User: How can a nanobody grip a surface where aromatic side chains lie among charged ones and exposed backbone needs hydrogen-bond partners? My target is the RNA 2',3'-cyclic phosphodiesterase from Thalassospira.

Target: MRLFVGVEIPHDIAVELYPLGRAIKGLDAQTPENMHITLKFIGNVDPGLAGEIDQALSQVAFEPFDLQVSGLDMFASSRKVRIFWAGVKDQPALRLLANRVENALVALDECPDMDMRKFTPHITLGRNRDAARASIEQAIVDHGDVSSRVFTVDRFCLYESHSTVDGPEFRVIAAYDGKDGPIQEPDLTGAFVTEDFQ

Starting nanobody: EVQLLESGGGEVQPGGSLRLSCAASGFTLSGYFMSWYRQAPGKQREWVSEIKPSGATTYAESVKGRFTISRDNAKNTLYLQMSSLRAEDTAVYYCAKQIPVGNYTEVDHWGQGTLVTVKP

Predicted structure:
Amino acid sequence: MRLFVGVEIPHDIAVELYPLGRAIKGLDAQTPENMHITLKFIGNVDPGLAGEIDQALSQVAFEPFDLQVSGLDMFASSRKVRIFWAGVKDQPALRLLANRVENALVALDECPDMDMRKFTPHITLGRNRDAARASIEQAIVDHGDVSSRVFTVDRFCLYESHSTVDGPEFRVIAAYDGKDGPIQEPDLTGAFVTEDFQ
Amino acid sequence: EVQLLESGGGEVQPGGSLRLSCAASGFTLSGYFMSWYRQAPGKQREWVSEIKPSGATTYAESVKGRFTISRDNAKNTLYLQMSSLRAEDTAVYYCAKQIPVGNYTEVDHWGQGTLVTVKP
């Protein structure tokens, strides 16, 4: 199972953001169903370790908080833009949640120099295949004041990632409200999950 | 080879102004989050300001309204315009190149620093 922890984007907001990635030729646009804010990437795990991850995440406490999508930017190297993304307005509660999730999953793996890290939450709108930097820069100029309605984050999710011919598909397999364990029991059992465990 | 060379530090009176410069080489400055940090004597290094690839800027609350980060992409140079300087702004100021790591950006290269002293 390939896993990560994230925050869902309300479907109406994801639909509003989707055209921004679609308008850029050569960008692999993220679908509304796949839009999220990643809190922690986990990677490939077996179902036993997935059960331990679920138990650890069930212990993470947080209070519901508001977010608002705001602005567009990119991650790049000197030669190539890699990711086109939407930001969120500064929300210390989101950083606190990301830290608590990380601590729950990385028990003794010391973060290198914490003073060197800056939390940069983002919603991937598209991954660059062969779009020109100028095209992405133009989209940022044209639409960079984008914002959403304010929405409430009252749960976080464990996602399973599947590779398809059309790119990744992300499925919520568990959700947590920060109170008394998962609101949604982990879906580790689907009809074929045991047979394709490997 | 990545290099970051700060300049423009010095002594200034309270209420004064300075402009710091950071000449970058070995990479295209506009491709990265670029930031200023500072370290006062006996204190931990702290974040001051950043400029994103889009040109969007953010500031620590302690400097908001007094400091302005900017860049000149043609000169591959980052700037920090500091005004209304206070004694607590006395520090070594560092230019930093950041890279994305998950939900964070991390400094992968530091400049050598330039000293700003605000005399009482």
């Amino acid at each position: 199972m390939r896993l990560f922890v994230g925050v869902e984007i309300p479907h109406d907001i994801a639909v509003e953001l989707y055209p921004l990635g679609r308008a850029i030729k050569g960008l692999d646009a993220q679908t509304p169903e796949n839009m999220h804010i990643t809190l922690k990437f986990i990677g490939n795990v077996d179902p036993g370790l997935a059960g331990e991850i679920d138990q650890a995440l069930s212990q993470v406490a947080f209070e519901p908080f508001d977010l608002q999508v705001s602005g567009l930017d990119m991650f790049a190297s000197s030669r190539k833009v890699r990711i086109f993304w939407a930001g969120v307005k500064d929300q210390p509660a989101l950083r606190l949640l990301a830290n608590r999730v990380e601590n729950a999953l990385v028990a003794l793996d010391e973060c290198p120099d914490m003073d060197m890290r800056k939390f940069t939450p983002h919603i991937t709108l598209g991954r660059n295949r062969d779009a020109a930097r100028a095209s992405i820069e133009q989209a940022i100029v044209d639409h960079g004041d984008v914002s959403s309605r304010v929405f409430t984050v009252d749960r976080f999710c464990l996602y399973e990632s599947h590779s398809t011919v059309d790119g990744p598909e992300f499925r919520v397999i568990a959700a947590y409200d920060g109170k008394d364990g998962p609101i949604q029991e982990p879906d580790l059992t689907g009809a074929f999950v045991t047979e394709d465990f490997q | 080879e990545v290099q970051l060379l700060e300049s423009g530090g010095g002594e200034v009176q309270p209420g004064g102004s300075l402009r710091l410069s950071c000449a970058a080489s070995g990479f295209t400055l506009s491709g990265y989050f670029m930031s200023w940090y500072r370290q006062a004597p006996g204190k931990q290094r702290e974040w001051v300001s950043e400029i994103k690839p889009s040109g969007a800027t953010t500031y620590a609350e302690s400097v908001k309204g007094r400091f302005t980060i900017s860049r000149d992409n043609a000169k591959n140079t980052l700037y920090l315009q500091m005004s209304s300087l206070r004694a607590e702004d006395t520090a070594v100021y560092y230019c930093a190149k950041q890279i994305p790591v998950g939900n964070y950006t991390e400094v992968d290269h530091w400049g050598q620093g330039t000293l700003v002293t605000v005399k009482p």

Model: It has to cover the nonpolar patches while satisfying the polar groups it removes from water. Every structure and binding effect described here is predicted by computation, not measured. Each round compares one swap with the template, the best design so far. Numbering is sequential along each chain, without an antibody scheme.

User: What does Q98Y do in CDR3?

Model: Predicted binding is greatly reduced. The binder's Gln98 only grazes the target's Lys118, yet with tyrosine there is no reliable model of the complex. The ring may be too bulky here.

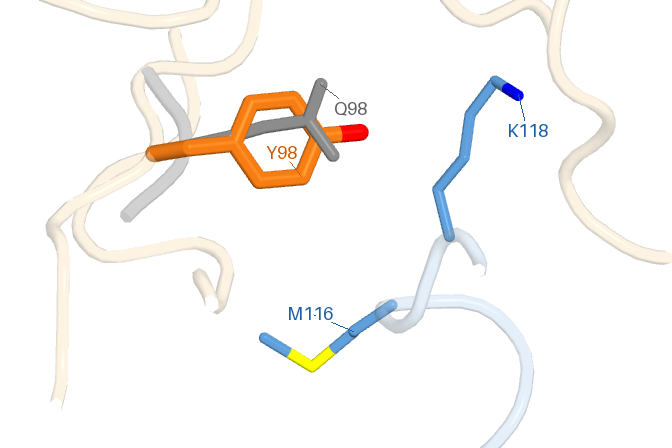
Q98Y overlaid on the template's pose, with the old side chain gray, the new one orange and target Met116 and Lys118 blue. Here and below, any dashes link polar atoms that lie close in one sampled model; the description keeps to bonds found in a majority of the models.

User: And Y104T, further along that loop?

Model: It is expected to hurt affinity badly. The binder's Tyr104 lies against target Arg117, Lys118 and Phe119 and hydrogen-bonds to target Asn99. Threonine leaves the binding mode uncertain, probably because it cannot span that surface.

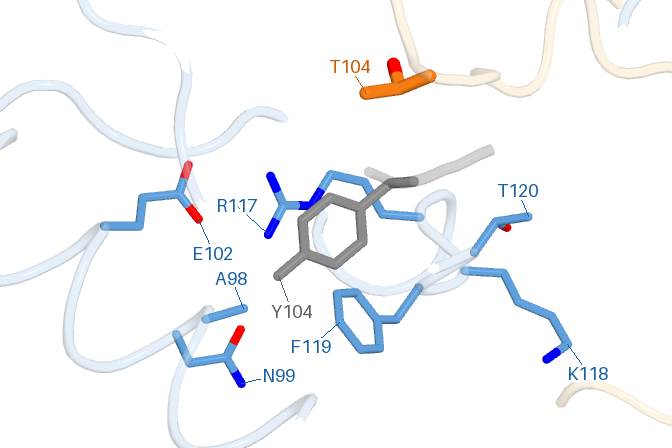
Y104T overlaid on the template's pose, near target Asn99, Arg117, Lys118 and Phe119.

User: What about G31S in CDR1?

Model: Predicted binding is improved, and the swap joins the template. The binder's Gly31 hardly reaches target Ala76, Ser77 and Arg133. Serine rests against the first two and hydrogen-bonds to the Ser77 backbone and to Arg133. A small hydroxyl-bearing side chain seems to suit this polar gap.

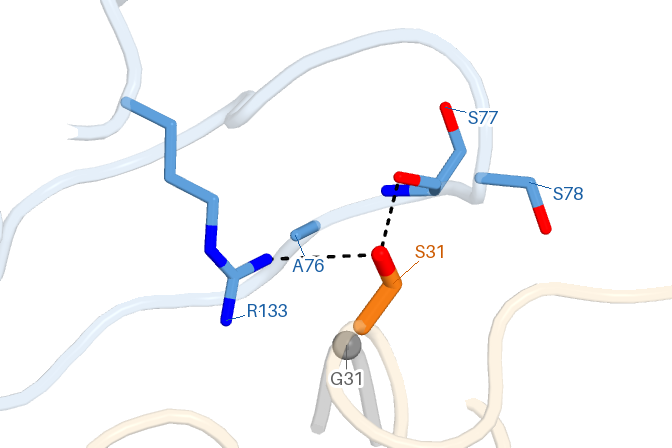
G31S beside target Ala76, Ser77 and Arg133.

User: How does F27K fare in the same loop?

Model: It is expected to reduce affinity sharply. The binder's Phe27 merely brushes target Ser78, but the lysine variant cannot be placed with confidence. Phenylalanine here often supports the fold of CDR1, which could be what suffers.

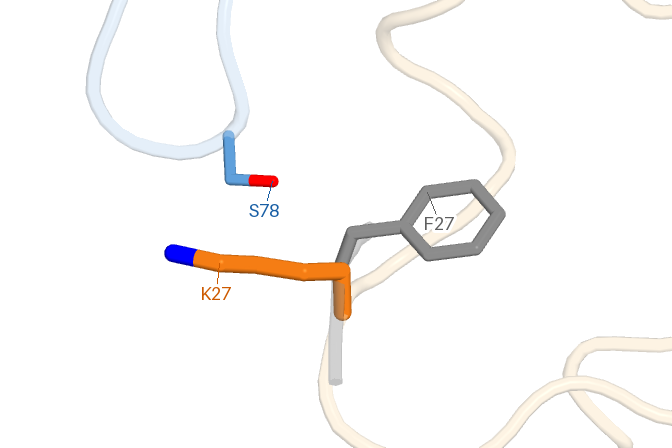
F27K overlaid on the template's pose, near target Ser78.

User: What happens with A56S in CDR2?

Model: This swap is expected to enhance affinity and is carried forward. Alanine and serine both just skim target Asp73, and elsewhere the binder's Asn103 loses its packing against target Leu39. The contacts do not explain the gain.

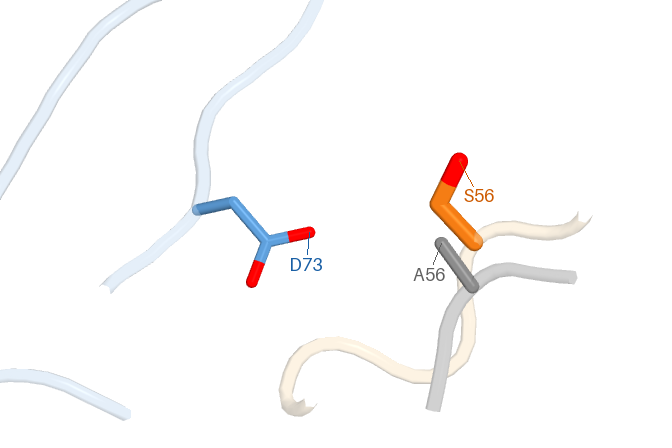
A56S beside target Asp73.

User: And E106D in CDR3?

Model: Predicted binding falls steeply. Either acid lies against target Arg117 and forms a salt bridge with it, while the binder's Ser54 stops packing against target Asp73. The shorter aspartate might strain the loop, but these contacts hardly account for so large a loss.

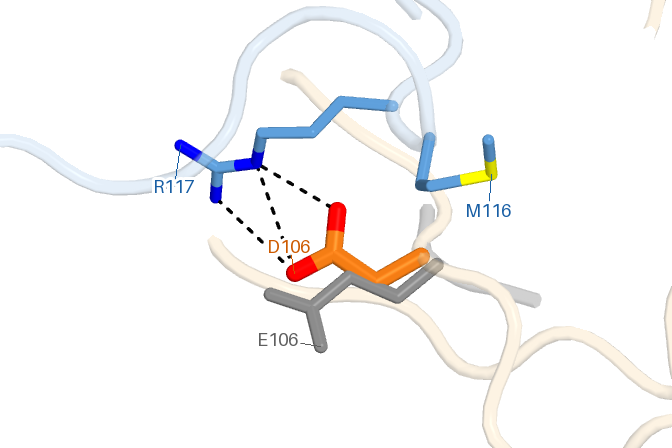
E106D beside target Met116 and Arg117.

User: What does N103Y do?

Model: A large drop in affinity is predicted. Asn103, in CDR3, hydrogen-bonds to the backbone of target Thr38 and Leu39, contacts Thr38 and Phe119, and pairs backbone to backbone with Thr120. Tyrosine yields no dependable complex, suggesting that its ring does not fit this polar niche.

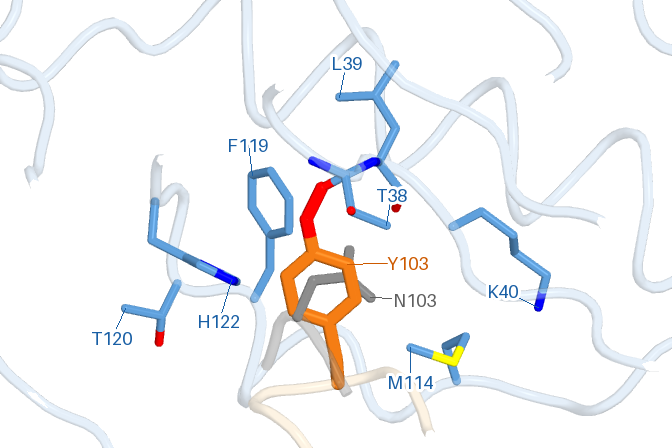
N103Y among target Thr38, Leu39, Phe119 and Thr120.

User: How about Y104H?

Model: Predicted binding is much reduced. In this template, Tyr104 still covers target Arg117, Lys118 and Phe119, whereas histidine gives no trustworthy placement. A smaller, more polar ring is apparently a poor substitute.

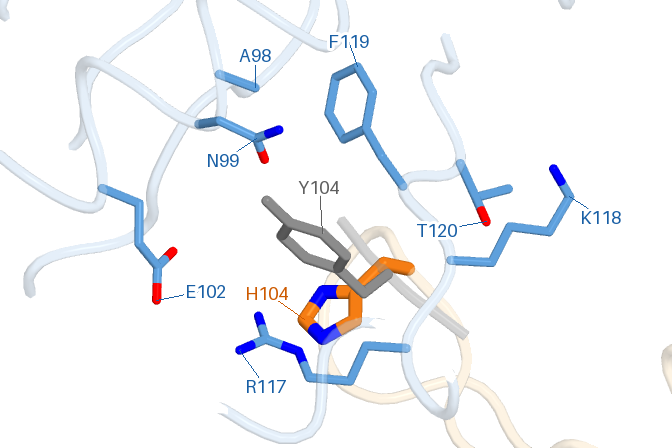
Y104H overlaid on the template's pose, near target Arg117, Lys118 and Phe119.

User: And F27N?

Model: It is expected to hurt binding. Asparagine, like phenylalanine, scarcely meets target Ser78. However, the binder's Thr28 loses its backbone hydrogen bond and packing with Ser78, and its Ser31 loses packing against target Ser77. Together with the lysine result, this suggests that Phe27 positions its CDR1 neighbours.

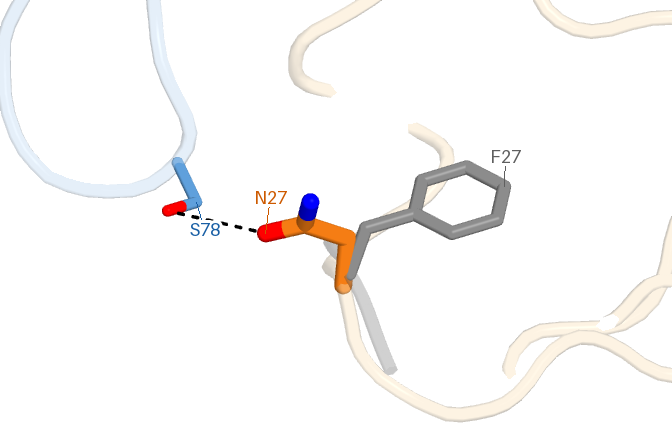
F27N beside target Ser78.

User: What comes of T105V in CDR3?

Model: Computed affinity drops heavily. The binder's Thr105 makes a backbone hydrogen bond with the backbone of target Lys118 and sits against target Thr120. Valine has nearly the same shape yet gives no convincing complex, so the hydroxyl probably matters.

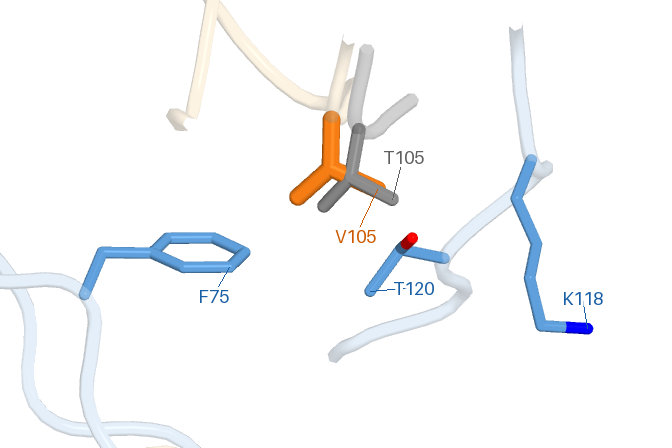
T105V overlaid on the template's pose, near target Lys118 and Thr120.

User: What about N103Q?

Model: It is expected to help binding, and Gln103 enters the template. Glutamine gives up target Thr38, keeps the hydrogen bonds to Leu39 and Thr120 and the Phe119 contact, and adds packing against Leu39 and Lys40. Elsewhere, the binder's Thr105 gains a backbone hydrogen bond to target Thr120, while its Glu50 loses packing against target Lys118. The extra methylene may seat the amide more comfortably.

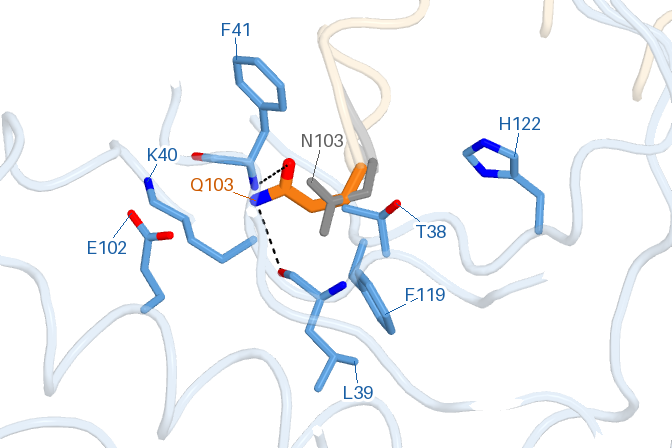
N103Q among target Thr38, Leu39, Lys40 and Phe119.

User: How does Y104Q compare with that template?

Model: Its predicted binding is far weaker. The binder's tyrosine lies across target Arg117, Lys118 and Phe119, and glutamine produces no settled arrangement. A flexible amide presumably cannot replace that broad, flat face.

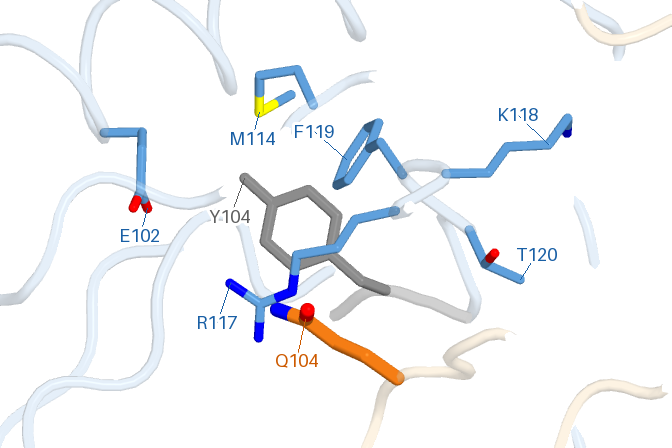
Y104Q overlaid on the template's pose, near target Arg117, Lys118 and Phe119.

User: And S31K?

Model: The swap is expected to reduce affinity severely. The binder's Ser31 hydrogen-bonds to target Arg133 and the Ser77 backbone, but with lysine the docking is uncertain. A long, positive side chain may crowd this gap and repel the arginine.

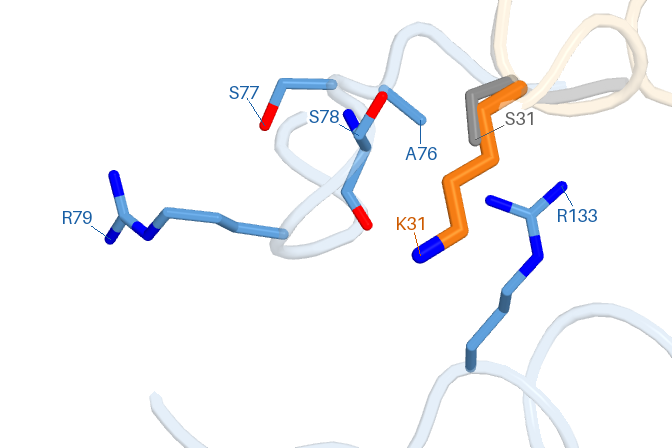
S31K overlaid on the template's pose, near target Ser77, Arg79 and Arg133.

User: What does Y104N give?

Model: It gives a large loss in predicted binding. No reliable complex replaces the tyrosine's packing against target Arg117, Lys118 and Phe119. As with threonine, histidine and glutamine, the side chain is probably too small and polar.

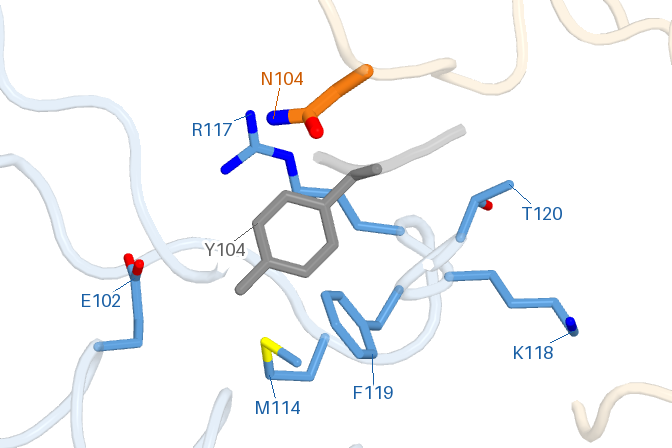
Y104N overlaid on the template's pose, near target Arg117, Lys118 and Phe119.

User: How does Q103L turn out?

Model: Predicted binding is strongly reduced. Leucine touches target Thr38, Leu39 and Phe119 and keeps the backbone pairing with Thr120, but loses the Leu39 hydrogen bond and the Lys40 contact. On the binder, Thr105 loses its hydrogen bonds to target Thr120 and Ser54 its packing against target Asp73, although Tyr37 now meets target Met116. Nonpolar contact seems unable to replace the amide.

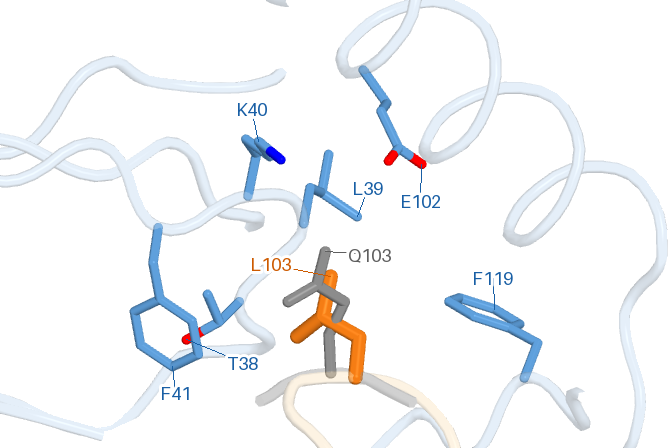
Q103L among target Thr38, Leu39, Lys40 and Phe119.

User: What about F33L in CDR1?

Model: It is expected to hurt affinity greatly. The binder's Phe33 nestles against target Phe75, Trp85 and Thr120, and the leucine variant has no clear binding mode. This aromatic patch likely favors a full ring.

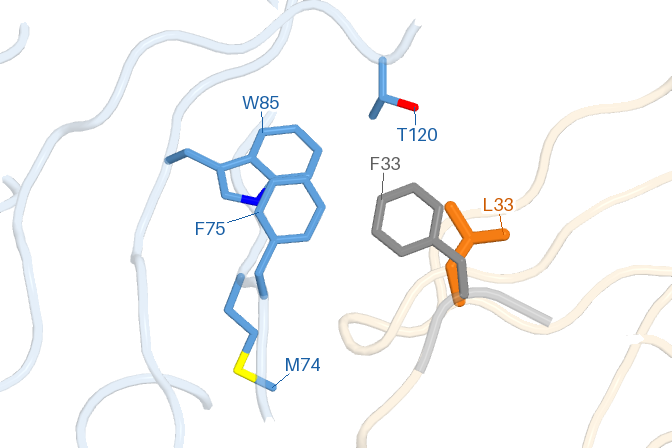
F33L overlaid on the template's pose, near target Phe75, Trp85 and Thr120.

User: And S56K?

Model: Modelled affinity falls sharply. The binder's Ser56 makes only glancing contact with target Asp73, and lysine gives no credible complex despite its complementary charge. The contacts offer no reason, though CDR2 may need a small residue here.

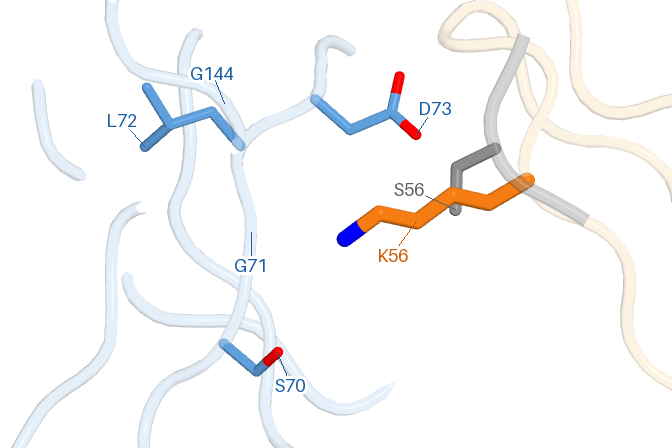
S56K overlaid on the template's pose, near target Leu72 and Asp73.

User: Which design ranks highest overall?

Model: G31S/A56S/N103Q does. Its predicted binding is much improved over the start, with moderate confidence in the modelled interface.

Its sequence: EVQLLESGGGEVQPGGSLRLSCAASGFTLSSYFMSWYRQAPGKQREWVSEIKPSGSTTYAESVKGRFTISRDNAKNTLYLQMSSLRAEDTAVYYCAKQIPVGQYTEVDHWGQGTLVTVKP

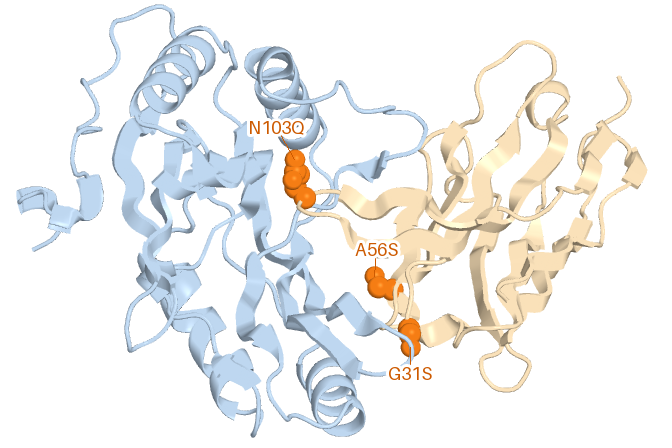
The whole final complex, with the target pale blue, the binder pale orange and the G31S/A56S/N103Q side chains as orange spheres.

User: So what does this target want from a binder?

Model: The predictions favor two aromatic anchors on the binder: Phe33 against target Phe75 and Trp85, and Tyr104 across target Arg117 to Phe119. CDR3 pairs with the target's backbone at Met116, Lys118 and Thr120. That loop does best with an amide at 103, preferably glutamine, threonine's hydroxyl at 105, and glutamate rather than aspartate at 106. In the other loops, the predictions favor serine at 31 for target Ser77 and Arg133, serine at 56, and Phe27 as a likely loop support.

They argue against shrinking either anchor, putting tyrosine at 98 or 103, removing the polar groups at 103 or 105, and placing lysine at 27, 31 or 56.